Biochemist: Which surface does this 93-residue minibinder cover on its target, a type II toxin-antitoxin system MqsA family antitoxin?

Target: MAHNYGDCSFCGGEVKEQRVELEYRYKGQLYLFENVPVGVCQQCGEKFLTAEVAKIIEHMVKTKQKWDKTITVPVAVFHKSAIV

Starting binder: SSMIDQAIAKAADALGFLNEELLQEFLRIAREGKASGDDEEFARKVEEFRRKMVRKLEEMPEDAGLFRMMLIQLIKILQALIDKLRERARRRQ

Modelled complex:
């Protein structure tokens, strides 16, 4: 299913697969998926994620106990006042 | 297949991820719309379905992840379908 995007729903342009990075928030957790196949319209730039790929990502989040890697991201909290 | 048929197929694909009951509702709308040949009535039914999806998006928590992303994609596809149906209705007068 990743290779059968059809024509763009908006403009009728050709849709080609590209590999993108996807952020996925689920139940208060942030997940990062690399190399995700997504259809991109070559004419208007609209993006299309297939249900097949979405189901795979959801399944990985729900069942995957080990991940290929982890990353650390800084978090800044915007406070009403500084606490010293 | 026509751009209308392709839009129907893409909407159905997204709904297959989102919710089976909603998928079946949309497929019924599409079957009935195709059979009737009344593209303006078909567009009105899709528009009502799209408004239902917008309400679901508004009720959705921001951390609903891919569910939220696919719902947004569906809403955009449904609008494209409505536009194409109304264009075809004008040409068929």
């Amino acid at each position: 299913m990743a290779h059968n995007y059809g024509d763009c729903s908006f403009c009728g342009g050709e849709v080609k697969e590209q590999r993108v990075e996807l952020e996925y928030r689920y139940k208060g957790q942030l997940y990062l998926f690399e190399n995700v196949p997504v259809g991109v319209c070559q004419q208007c730039g609209e993006k299309f994620l297939t249900a097949e790929v979405a189901k795979i990502i959801e399944h990985m989040v729900k069942t995957k106990q080990k991940w290929d890697k982890t990353i650390t991201v800084p978090v800044a909290v915007f406070h009403k006042s500084a606490i010293v | 297949s026509s751009m209308i048929d392709q839009a129907i197929a893409k909407a159905a694909d997204a709904l297959g991820f989102l919710n089976e009951e909603l998928l079946q509702e949309f497929l019924r709308i599409a079957r009935e719309g195709k059979a009737s040949g009344d593209d303006e009535e078909f567009a009105r039914k899709v528009e009502e379905f799209r408004r239902k999806m917008v309400r679901k998006l508004e009720e959705m928590p921001e951390d609903a992840g891919l569910f939220r992303m696919m719902l947004i994609q569906l809403i955009k596809i449904l609008q494209a379908l409505i536009d194409k149906l109304r264009e075809r209705a004008r040409r068929r007068q």

Structural biologist: Binder helices 1 and 4 cover the target's loop from Tyr5 to Phe10, strands around Tyr24 and Phe48, and a helix bearing Ala51 and Glu58. None of these binders has been made or assayed, so structures and outcomes alike are predictions.

Biochemist: Binder Phe67, in helix 4, has no lasting contact with the target. What does F67R do?

Structural biologist: Predicted affinity increases. Arginine forms a salt bridge with target Glu58, apparently outweighing repulsion from target Lys62. This mutant becomes the working design, our reference for comparison.

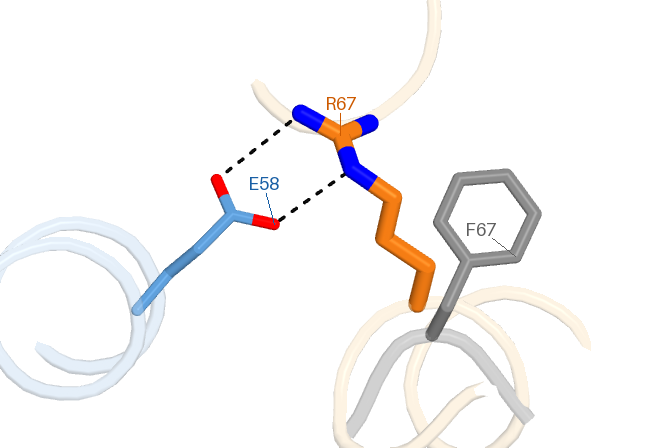
F67R beside target Glu58, with the old side chain gray, the new one orange and target residues blue. Dashes in these pictures mark polar contacts in a single prediction; the description keeps to bonds found in a majority of the models.

Biochemist: And A7M, in helix 1, where alanine only grazes target Ser9?

Structural biologist: It is expected to be a stronger binder, and the change is kept. Methionine's reach probably helps: it rests against Ser9, though binder Met3 leaves target Gly12.

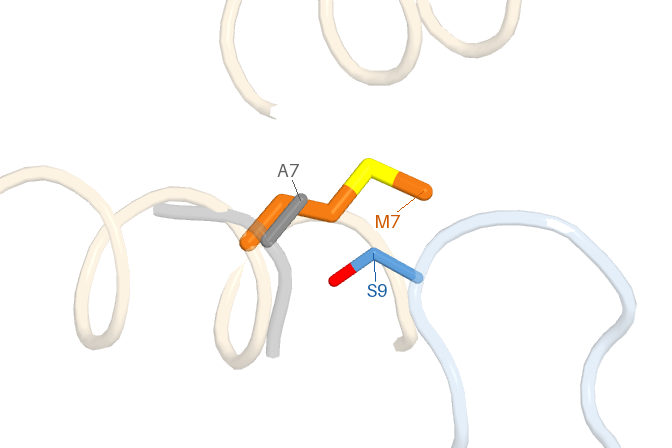
A7M beside target Ser9.

Biochemist: Binder Leu66 nestles among target Tyr24, Leu49, Ala54 and Ile57. What about L66K?

Structural biologist: Predicted affinity decreases sharply, and no reliable complex emerges. Burying a charge in this hydrophobic patch is probably costly.

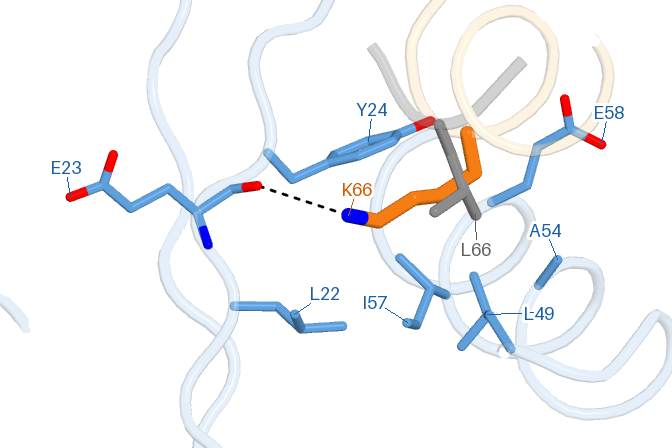
L66K with target Tyr24, Leu49, Ala54 and Ile57.

Biochemist: Binder Gln6 hydrogen-bonds to the backbone of target Asp7. How does Q6I fare?

Structural biologist: Expect a much weaker binder. Isoleucine touches target Asp7 and Ser9, but its side chain cannot hydrogen-bond, which likely matters. Other contacts shift too, with binder Gln73 leaving target Phe48.

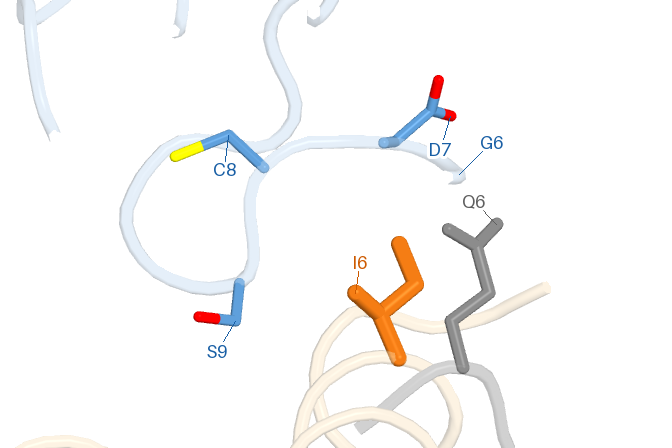
Q6I with target Asp7 and Ser9.

Biochemist: Binder Asp13 lies against target Ala51 and hydrogen-bonds to its backbone. What follows from D13P?

Structural biologist: A large decrease in predicted affinity, with no dependable binding arrangement. Proline lacks the hydrogen-bonding carboxylate and may also distort helix 1.

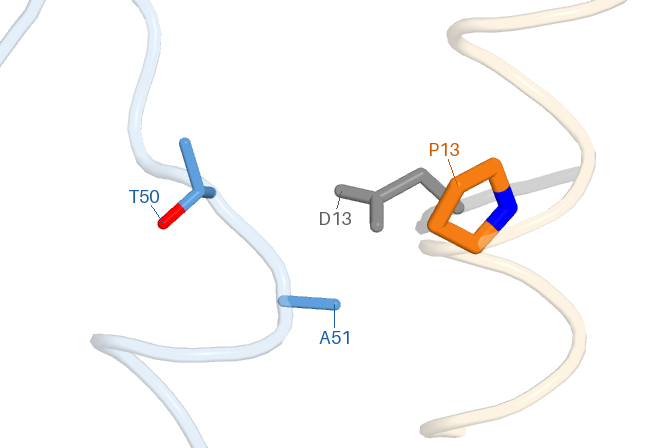
D13P near target Thr50 and Ala51.

Biochemist: Binder Phe17 spans Ala51, Ala54, Lys55 and Glu58 on the target helix. What about F17L?

Structural biologist: Predicted affinity decreases. Leucine reaches only Lys55, and new contacts elsewhere apparently cannot replace the ring's broad coverage.

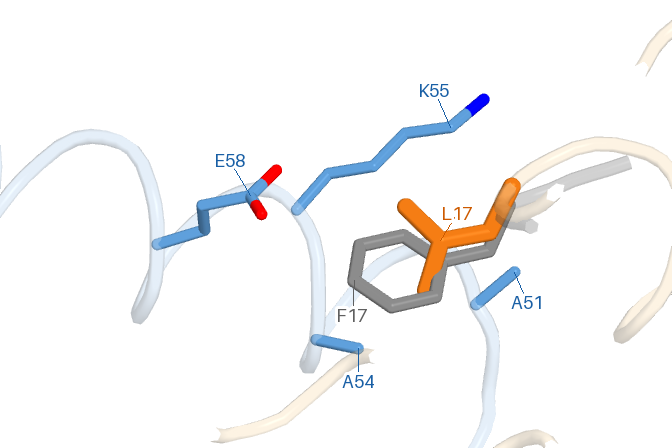
F17L with target Ala51, Ala54, Lys55 and Glu58.

Biochemist: In helix 4, binder Lys76 leans on target Phe10 and forms a salt bridge with target Glu46. And K76Y?

Structural biologist: That mutant is expected to be a far weaker binder, and its placement is uncertain. Tyrosine cannot supply the charge that pairs with Glu46, a plausible cause.

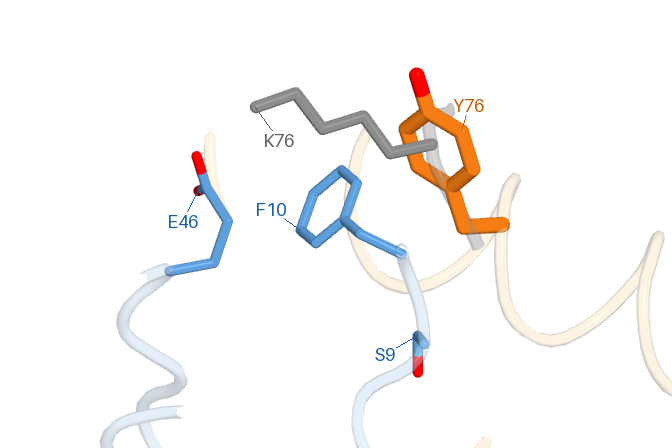
K76Y with target Ser9, Phe10 and Glu46.

Biochemist: Binder Lys10 hydrogen-bonds to the target backbone at Tyr5 and Asp7 and touches target Phe48. What does K10N do?

Structural biologist: It decreases predicted affinity. Asparagine bonds to target Ser9 instead, probably being too short for the original partners. Binder Gln6 also loses its backbone bond.

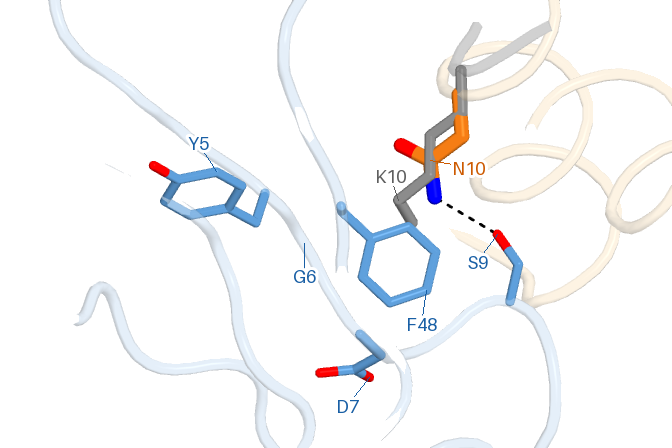
K10N with target Tyr5, Asp7, Ser9 and Phe48.

Biochemist: Gly65, in a binder loop, shares a backbone-to-backbone hydrogen bond with target Arg25. How about G65E?

Structural biologist: Predicted affinity is essentially unchanged, so glycine stays. Glutamate contacts target Tyr24 and Arg25, engaging the latter's backbone and charge. However, binder Asp63 loses its bond to the backbone of target Gly28, and binder Leu66 leaves target Leu49. Gains and losses may cancel.

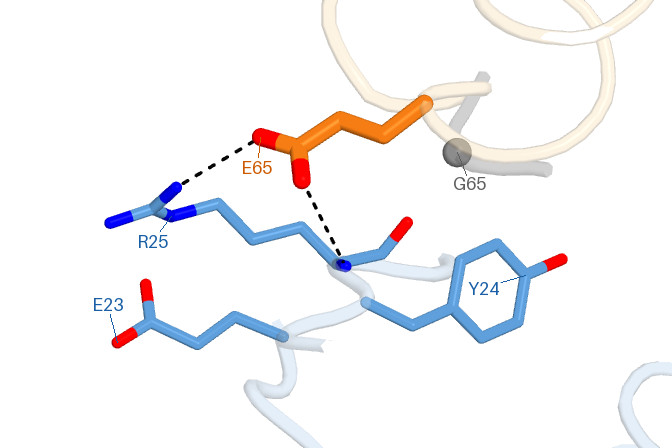
G65E beside target Tyr24 and Arg25.

Biochemist: Back at binder Asp13, the partner of target Ala51, what about D13M?

Structural biologist: Predicted affinity decreases steeply, without a trustworthy model of the complex. Methionine suits helices, so the missing hydrogen bond looks like a better explanation than helix distortion alone.

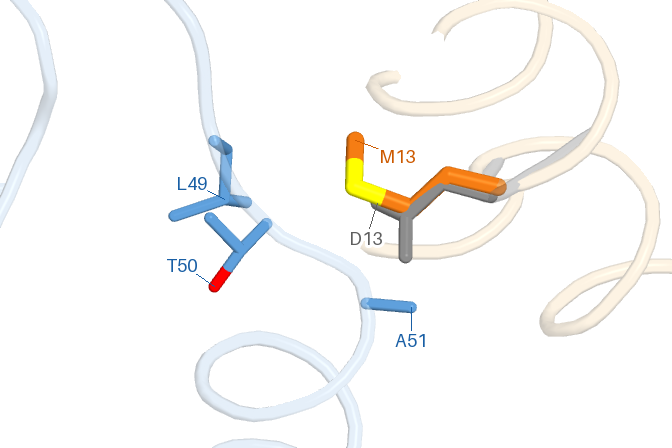
D13M near target Leu49, Thr50 and Ala51.

Biochemist: And F17I, replacing the ring that lies along the target helix?

Structural biologist: A much weaker binder is expected. Isoleucine retains target Ala51, Ala54 and Lys55 but misses Glu58. Its branched shape may substitute poorly for a flat ring, though the contacts don't explain why it fares worse than leucine.

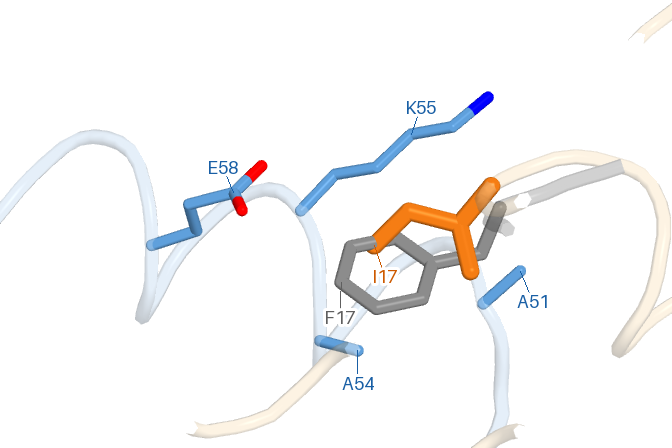
F17I with target Ala51, Ala54, Lys55 and Glu58.

Biochemist: What happens with K76I, where lysine meets target Phe10 and Glu46?

Structural biologist: Predicted affinity decreases greatly, and the binder cannot be placed reliably. Like tyrosine, isoleucine offers nonpolar surface without charge, suggesting that the salt bridge matters.

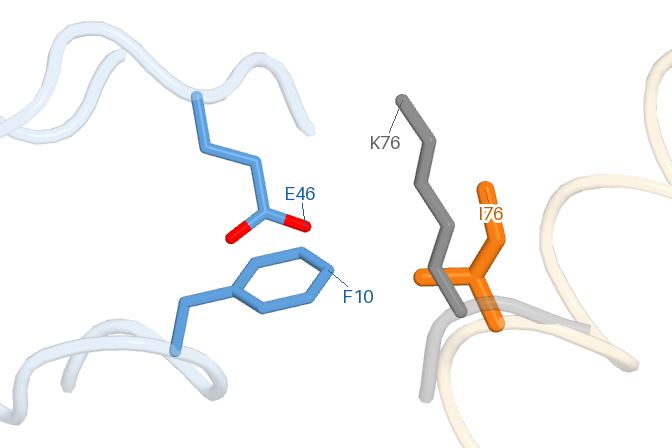
K76I with target Phe10 and Glu46.

Biochemist: How does F17A fare, at the ring's site beside target Ala54 and Lys55?

Structural biologist: It is expected to be a far weaker binder, with no convincing bound structure. A methyl group presumably leaves most of that helix surface uncovered.

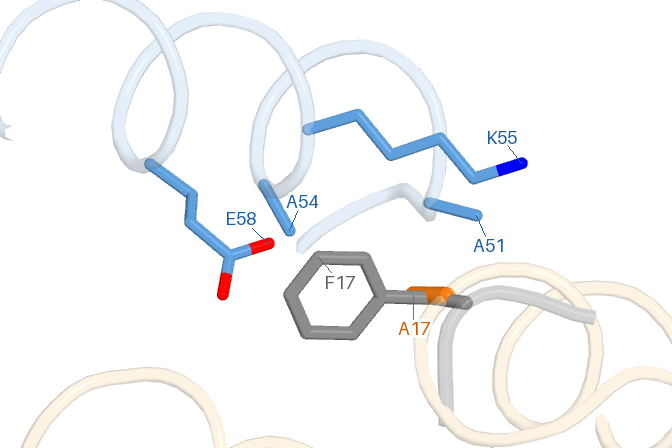
F17A with target Ala51, Ala54, Lys55 and Glu58.

Biochemist: In the working design, binder Met3 touches target Ser9. What does M3N do?

Structural biologist: Predicted affinity decreases. Asparagine finds no stable partner, perhaps for lack of reach, while binder Lys10 trades target Phe48 for a hydrogen bond to Ser9.

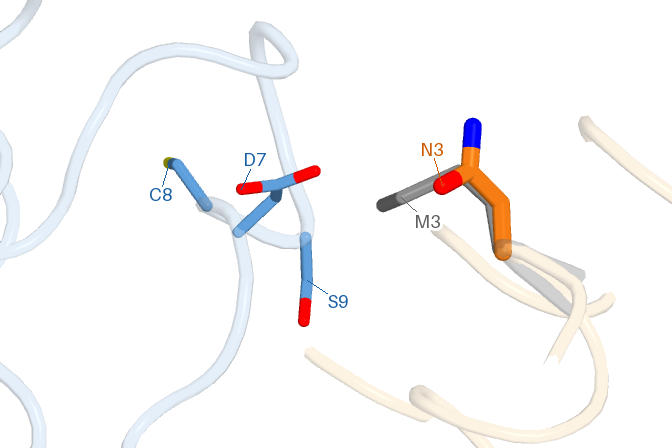
M3N near target Asp7, Cys8 and Ser9.

Biochemist: And D13F, where aspartate bonds to the backbone of target Ala51?

Structural biologist: Expect a much weaker binder, whose position is unresolved. Proline, methionine and phenylalanine differ in shape, but none replaces the carboxylate, which points to a need for that polar contact.

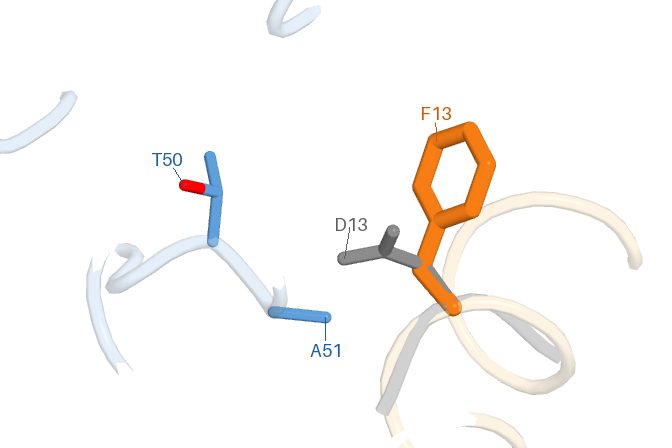
D13F near target Thr50 and Ala51.

Biochemist: Binder Ala80, in helix 4, sits against target Phe10. What about A80L?

Structural biologist: There is a large decrease in predicted affinity. Leucine touches both target Ser9 and Phe10, yet the distant binder residues Asp63 and Gly65 lose bonds to the target backbone. The added bulk may tilt the binder.

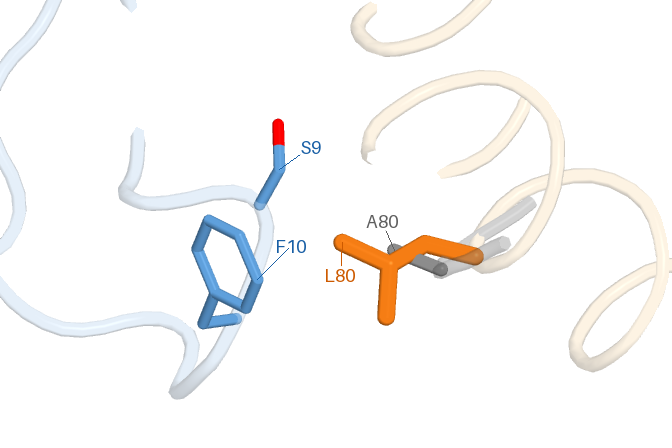
A80L beside target Ser9 and Phe10.

Biochemist: What does Q6M do, given glutamine's bond to the backbone of target Asp7?

Structural biologist: Predicted affinity decreases sharply. Methionine touches Asp7 without the hydrogen bond, and binder Gln73 again leaves target Phe48. As with isoleucine, nonpolar contact seems a poor substitute.

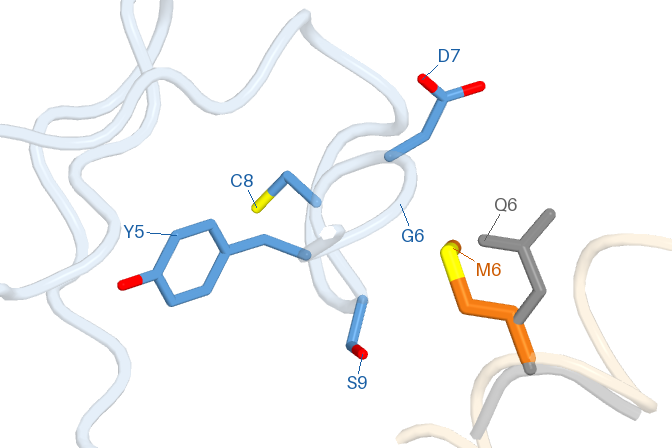
Q6M with the target loop from Tyr5 to Ser9.

Biochemist: And L66I, where leucine meets target Tyr24, Leu49, Ala54 and Ile57?

Structural biologist: This mutant is expected to be a much stronger binder and becomes the working design. Isoleucine keeps those partners and adds target Glu58. Binder Asp63 gains contact with target Arg25 and Lys27, including a backbone-to-backbone bond with Lys27. Moving the side chain's branch may seat the neighboring loop better.

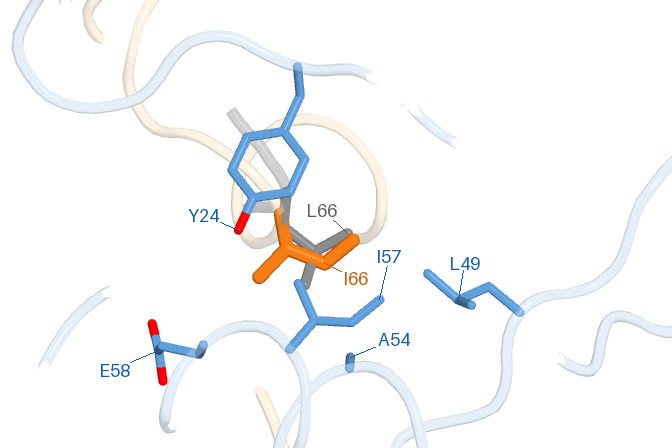
L66I with target Tyr24, Leu49, Ala54, Ile57 and Glu58.

Biochemist: What about G65Q, at the glycine whose backbone pairs with target Arg25?

Structural biologist: Predicted affinity decreases. Glutamine contacts target Tyr24 and Arg25 and bonds to the latter's backbone, but binder Asp63 loses its Arg25 contact and its bonds to target Lys27 and Gly28. Like glutamate, it seems to disturb the loop, here without a compensating salt bridge.

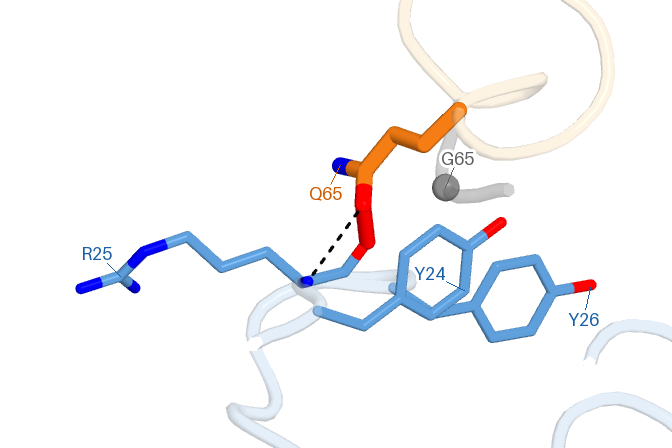
G65Q beside target Tyr24, Arg25 and Tyr26.

Biochemist: Which design comes out best overall?

Structural biologist: The one carrying A7M, L66I and F67R. It is expected to be a far stronger binder than the starting design, and its interface is modelled with confidence.

Its sequence: SSMIDQMIAKAADALGFLNEELLQEFLRIAREGKASGDDEEFARKVEEFRRKMVRKLEEMPEDAGIRRMMLIQLIKILQALIDKLRERARRRQ

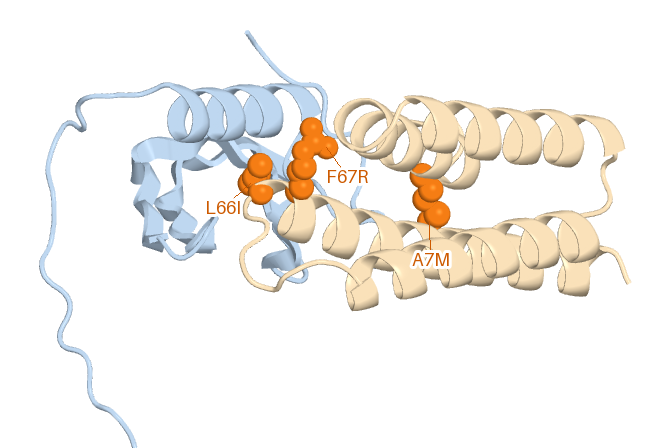
The whole complex, with the target pale blue, the binder pale orange and the A7M, L66I and F67R side chains as orange spheres.

Biochemist: So what does this target want from a binder?

Structural biologist: On binder helix 1, the predictions favor side chains that hydrogen-bond to the target backbone: Gln6, Lys10 and Asp13. Flanking them, long methionines at 3 and 7 reach target Ser9, and the ring of Phe17 covers the target helix.

On helix 4, they favor isoleucine at 66 for the hydrophobic patch, positive charges at 67 and 76 opposite target Glu58 and Glu46, and a small residue at 80. Binder Met69, Met70 and Gln73 also make contact, though no mutant probes them. Glycine at 65 appears to let binder Asp63 stay against the target loop, with glutamate offering no net gain.

The predictions argue against lysine at 66, nonpolar replacements at 6 and 13, shorter side chains at 3 and 10, removing the ring at 17 or the charge at 76, and extra bulk at 80.